The surface covered by this nanobody is part helix and part strand. On the target, an archaeal winged helix-turn-helix domain-containing protein, a helix bearing hydrophobic side chains lies beside a strand with acidic ones, and loops and a short helical stretch border the patch. Every structure and binding effect described here comes from computation, with nothing measured in the lab.

Target sequence: MCEERKNNIGCCEEPPTENIKKLRKIAKALHCKKRWEIIGIIGTGTATTSQIKNQLQKQQEITQSSLYYHLSQLKKSGIIEVQNYKEKGQGAPEKNWKLTTQKIEIDLLKQNKKNKEKTK

Starting nanobody: EVQLVESGGGVVQPGGSLRLSCAASGFTFSDYYMYWYRQAAGIERELIASINRRGSTYYVDSVKGRFTISRDNSENTMYLQMNSLRAEDTGLYYCASQESGLITLVNNNPEYWGQGTLVTVSS

Here is the predicted structure of the unmutated complex.
């Protein structure tokens, strides 16, 4: 019995399902205003790391390491991906980012309990 | 085995219409997001429309208002009604499917793919 035994400990003691892990990653990625700004800069097209940095710095300075952290969080959540690499006059080519999707759907009535019977 | 079989492609004049079908087997159709992708010569496949298991739809801007995706879960079949066709709609049209879960990133790594049906729009 999951609920209320130690006042909610039982339900939260189960390891999170893959869906819950995915939801947590997405929620973490989207909980940050800066990352919403990055999503808007990329839009329906693409944006290089330099283009994203330049647009963000119009409002507030951002360090390179901070930008890489934000991009990493968005990538880990599956919201952005690297489309290709673009030449940058000097140095190594830079990543050109795109959104993987414009819409995330959460089906509150789709419950994945007892998924074990669907395993091979 | 899973199979997705497209049909209904052909040659049509600009402004014309076609209706594509995708017959599915080997999985519980009503549990899957269904997609239409298009691939023009020399270009990567691109999503053009999707429909979730409850019939809610999404379209890319280039086909909004001209294309209508639909599904019939009792016949395990998805459709694409294409109206006001243009030369740039020419390409190979693929059916794809993705199991729907609590969270679906629409158009993210569909699991199954059909072989494609060719649509040619020429005058």

The binder's CDR3 runs along the target strand, with L102, T104 and V106 making backbone hydrogen bonds to target D107, E105 and K103, respectively. Between them, binder I103 and L105 reach toward the helix around target K22. CDR1 and CDR2 add polar contacts with target E105, D107 and K110. Each variant makes one edit to the baseline, the best design so far, and is compared with it.

## Variant 1: T104L

What happens when T104L puts a leucine in the middle of the binder's strand-pairing segment?

Result: The variant is predicted to bind worse, and the baseline stays. Threonine pairs its backbone with target E105, whereas the leucine version cannot be placed on the target with confidence. Threonine generally favors extended backbones, so the edit may disturb the loop's shape, but there are no reliable new contacts to check this against.

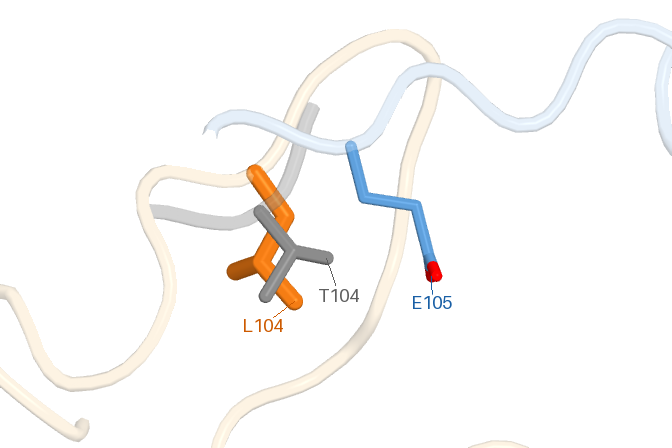
T104L beside target E105, with the old side chain in gray, the new one in orange and the target in blue. Throughout, dashed lines are the polar contacts of just the one model drawn; the text follows the consensus of the predictions, so the two can differ.

## Variant 2: R53K

Does it matter which positive residue CDR2 carries, as R53K trades arginine for lysine?

Result: The edit is predicted to be neutral and is not kept. Both side chains form a salt bridge with target D107, and both sit near the like charge of target K110. Elsewhere, binder V106 gains contact with target E105, while binder D31 loses its salt bridge to target K110.

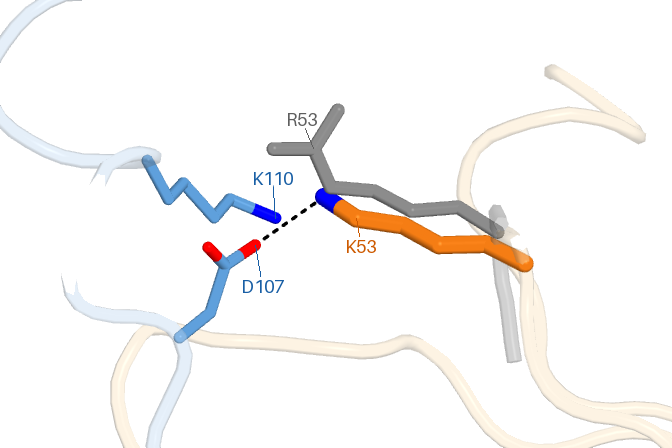
R53K with target D107 and K110.

## Variant 3: S100F

How does CDR3 respond to S100F, which replaces a small hydroxyl group with an aromatic ring?

Result: Predicted affinity decreases, so the edit is dropped. Binder S100 makes a backbone hydrogen bond to target K110, but with phenylalanine no dependable binding geometry emerges. The ring may be too bulky for this part of the loop.

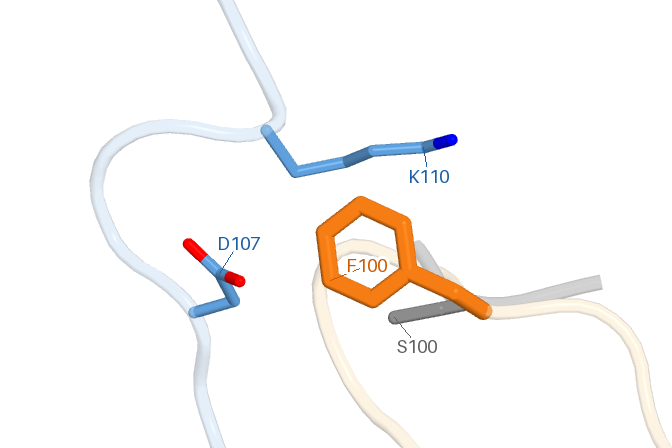
S100F near target D107 and K110.

## Variant 4: T57Q

What does the longer polar side chain of T57Q do in CDR2?

Result: Predicted affinity is essentially unchanged, and the baseline keeps threonine. Neither residue makes a lasting contact with the target, which probably explains why the swap matters so little.

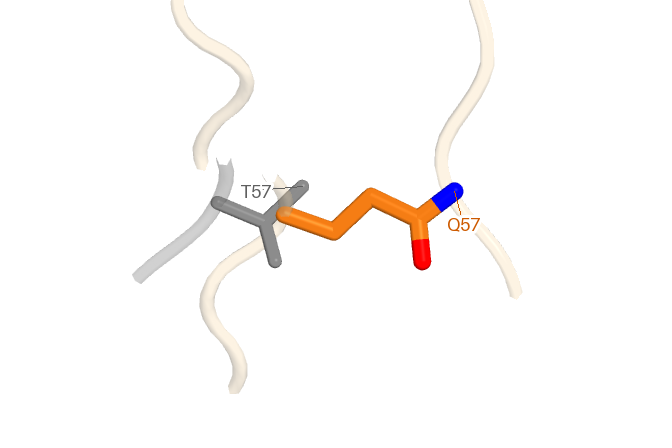
T57Q, with no target residue close enough to be drawn.

## Variant 5: N108A

What follows when N108A trims a CDR3 asparagine to alanine?

Result: The predicted effect is positive, and N108A enters the baseline. Asparagine has no consistent partner on the target, while alanine rests against target loop residue T100. A methyl group may settle there more easily than an amide, which is costly to pull out of water unless it finds hydrogen bonds.

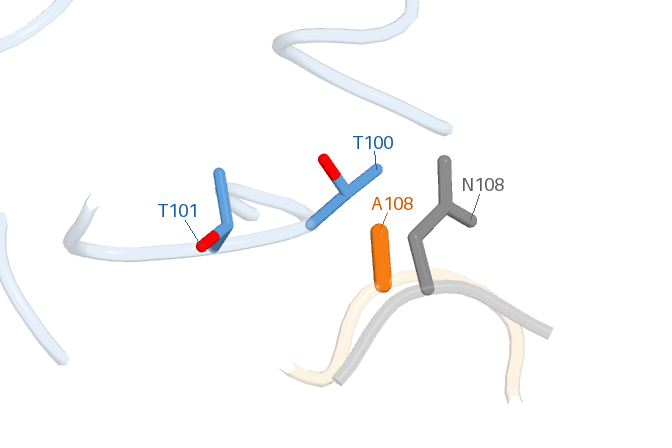
N108A beside target T100 and T101.

## Variant 6: L105V

L105V keeps a CDR3 side chain hydrophobic but shortens it. How does the design fare?

Result: It is predicted to bind far worse, and leucine stays. In the baseline, binder L105 touches target K22 and I26 on the helix, G78 and T101 in loops, and I104 on the strand. The valine variant has no trustworthy modelled arrangement. One carbon shorter and branched closer to the backbone, valine probably cannot span these separate parts of the target.

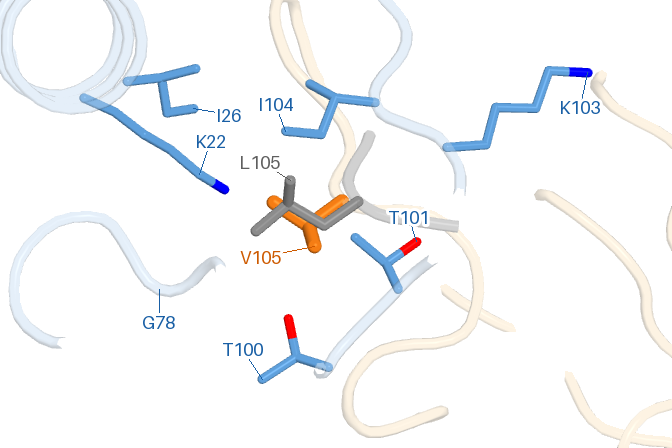
L105V among target K22, I26, G78, T101 and I104.

## Variant 7: T104D

What is the effect of a negative charge in the binder's pairing segment, introduced by T104D?

Result: The edit is predicted to be deleterious and is set aside. Threonine's backbone bond to target E105 gives way to an uncertain placement of the binder. Repulsion from that glutamate could contribute, but uncharged leucine also fares worse, so a shared cause such as altered loop shape seems more likely.

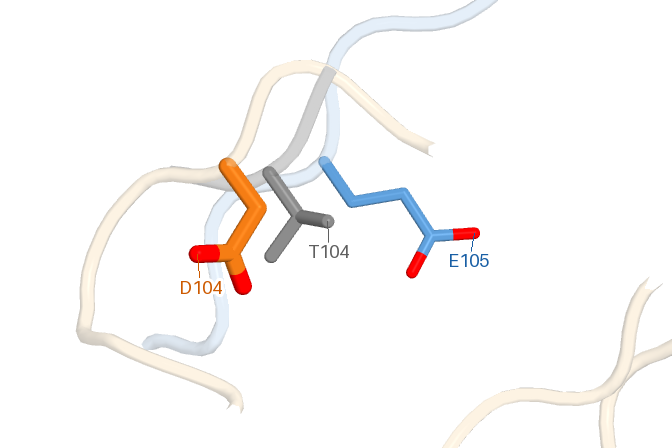
T104D next to target E105.

## Variant 8: Y33F

What changes when Y33F removes the hydroxyl from a CDR1 tyrosine?

Result: The variant is predicted to bind about as well as the baseline, which retains tyrosine. Either ring lies against target E105, suggesting that the hydroxyl adds little in this setting.

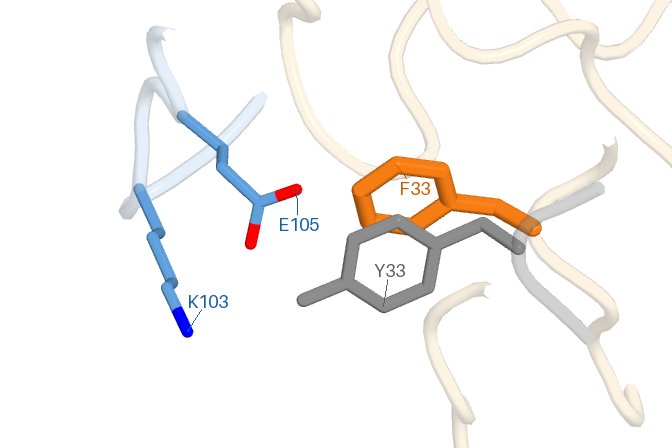
Y33F with target K103 and E105.

## Variant 9: L102I

Does the branching of a CDR3 side chain matter when L102I exchanges leucine for its isomer?

Result: The predicted effect is neutral, and leucine remains. Isoleucine preserves both the contact with target N19 and the backbone bond to target D107. It also touches target K110, but an extra contact does not necessarily bring a predicted gain.

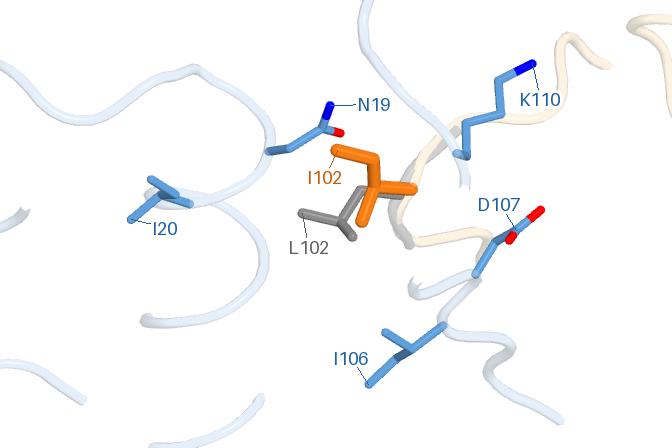
L102I surrounded by target N19, I20, I106, D107 and K110.

## Variant 10: R53Y

How does R53Y, an uncharged aromatic in place of the CDR2 arginine, compare?

Result: The variant is superior by the score and becomes the baseline. Arginine forms a salt bridge with target D107 but brings its charge close to target K110. Tyrosine hydrogen bonds to that aspartate and lays its ring against both residues. Relief of repulsion and added packing are plausible causes, consistent with the lack of change for lysine.

Nearby, binder S100 now hydrogen bonds to target K110 through its side chain instead of its backbone, and binder V106 gains contact with target E105.

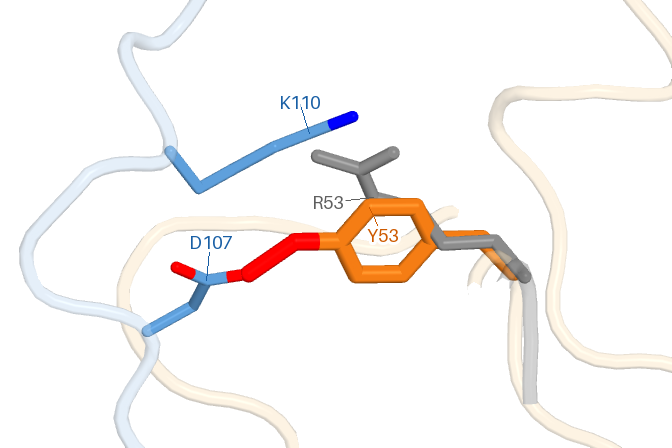
R53Y alongside target D107 and K110.

## Variant 11: L102S

What if L102S makes this CDR3 position small and polar?

Result: The predicted effect is negative, so the edit is not carried forward. Serine keeps the backbone bond to target D107 and adds a hydrogen bond to the backbone of target K110, but gives up the packing against target N19. Binder N52 also loses its hydrogen bond to target E105, and binder I103 trades packing against target K22 for a backbone hydrogen bond. Since isoleucine is tolerated, hydrophobic bulk appears to be what counts here.

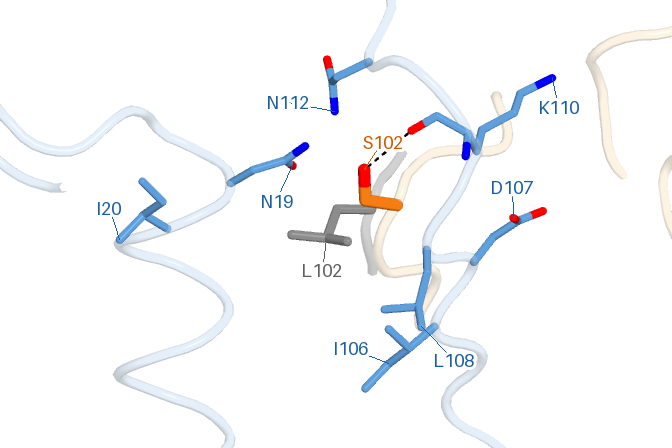
L102S with nearby target residues, including N19, D107 and K110.

## Variant 12: I103V

I103V takes one carbon off a CDR3 side chain facing the target helix. What does that do?

Result: Predicted affinity increases, and the baseline takes on I103V. Valine retains isoleucine's contacts with target K22, L23, I26 and I106, losing the one with target I104. Binder L102 now reaches target L23 and L108, although binder D31 comes near the like charge of target E117. The smaller side chain may let the neighboring part of CDR3 sit more snugly.

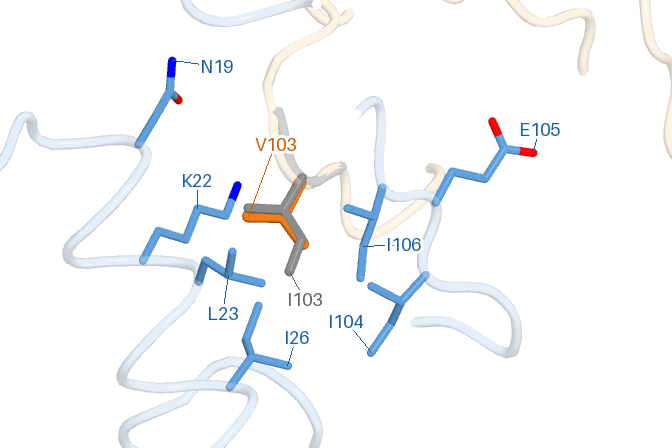
I103V amid target K22, L23, I26, I104 and I106.

## Variant 13: N107I

How does the design respond when N107I places a hydrophobic CDR3 side chain beside a target loop?

Result: Predicted affinity decreases sharply, and asparagine is retained. Asparagine only grazes target T100 and T101. Isoleucine presses against both, but binder A108 loses its own contact with target T100. The new side chain may displace its neighbor or change the bend of CDR3, though the contacts alone do not explain so large a drop.

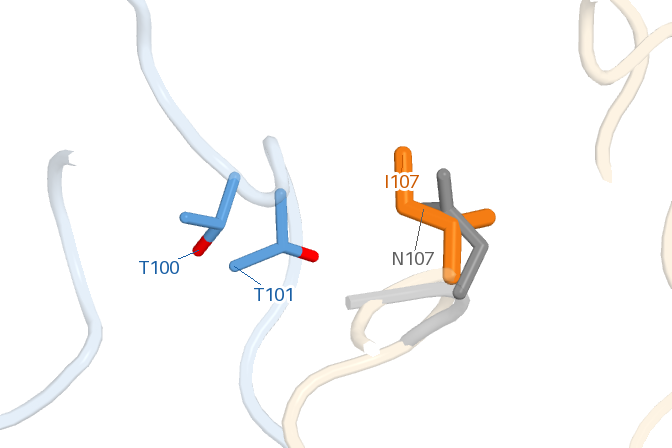
N107I beside target T100 and T101.

## Variant 14: T104I

What comes of T104I, which preserves the binder threonine's beta branching in a larger, nonpolar side chain?

Result: The edit is predicted to be strongly deleterious, leaving the baseline as it is. The backbone bond to target E105 survives, but binder L102 loses contact with target L108, and binder V103 with target I26. Binder D31 is no longer near target E117, which evidently does not compensate. Taken with leucine and aspartate, this suggests that threonine's particular size and hydroxyl help position the loop, and that branching alone is not enough.

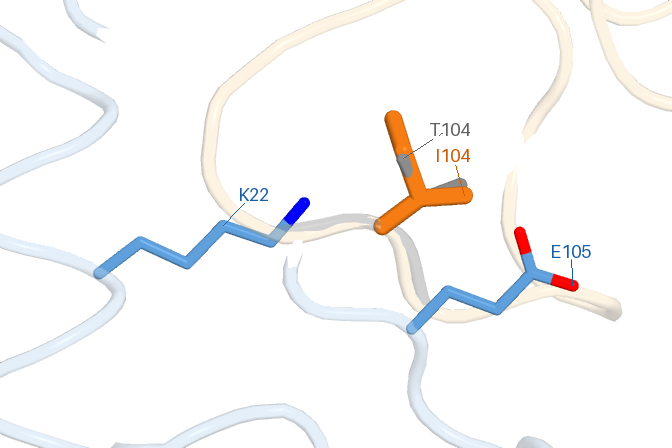
T104I with target K22 and E105.

## Variant 15: S100G

What happens when S100G removes a CDR3 side chain altogether?

Result: The variant is predicted to bind better and becomes the baseline. Serine hydrogen bonds to target K110, which glycine merely brushes, and binder L102 loses contact with target L108. These losses do not explain the gain. Glycine may allow a more comfortable backbone shape or relieve crowding, which would also fit the negative prediction for phenylalanine.

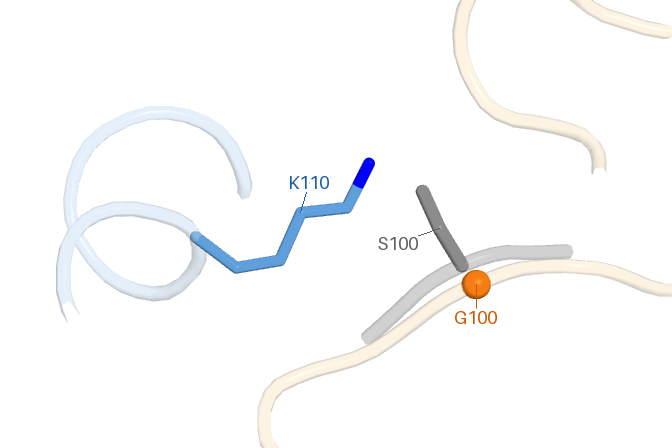
S100G next to target K110.

## What this target wants from a binder

The best design overall combines R53Y, S100G, I103V and N108A. It is predicted to bind far better than the starting nanobody, and its interface is modelled with confidence.

Final nanobody: EVQLVESGGGVVQPGGSLRLSCAASGFTFSDYYMYWYRQAAGIERELIASINYRGSTYYVDSVKGRFTISRDNSENTMYLQMNSLRAEDTGLYYCASQEGGLVTLVNANPEYWGQGTLVTVSS

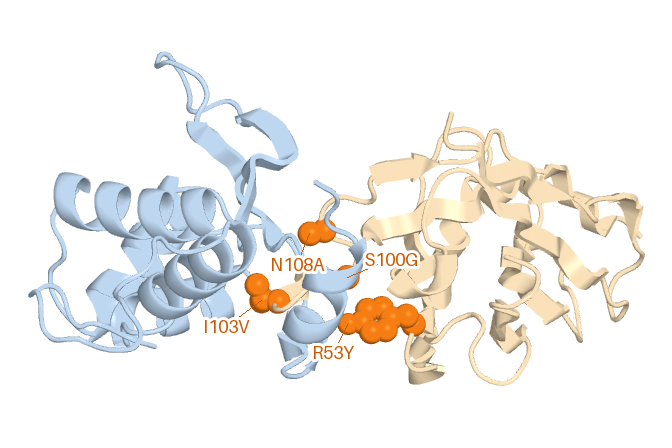
The whole final complex, with the target in pale blue, the binder in pale orange and the side chains that differ from the start as orange spheres.

The predictions favor a CDR3 that pairs its backbone with target K103, E105 and D107 while presenting closely sized hydrophobic side chains to the adjacent helix. On the binder, that means leucine or isoleucine at 102, valine over isoleucine at 103, and leucine at 105 to bridge helix, loops and strand. Threonine at 104 outranks every replacement tried, and V106 completes the pairing. At the flanks, small residues are preferred: glycine at 100 and alanine at 108.

Around the target's charged residues, the predictions favor tyrosine at binder position 53, where it can hydrogen bond to target D107 and lie against target K110 without repulsion. Either tyrosine or phenylalanine serves at binder position 33. In the final model, binder N52 hydrogen bonds to target E105, while binder D31 and R54 form salt bridges with target K110 and D107, respectively, though no variant edits these three binder residues.

The binder changes that the predictions advise against are a bulky ring at 100, a small polar residue at 102, replacing T104, shortening L105, and a branched hydrophobic residue in place of N107.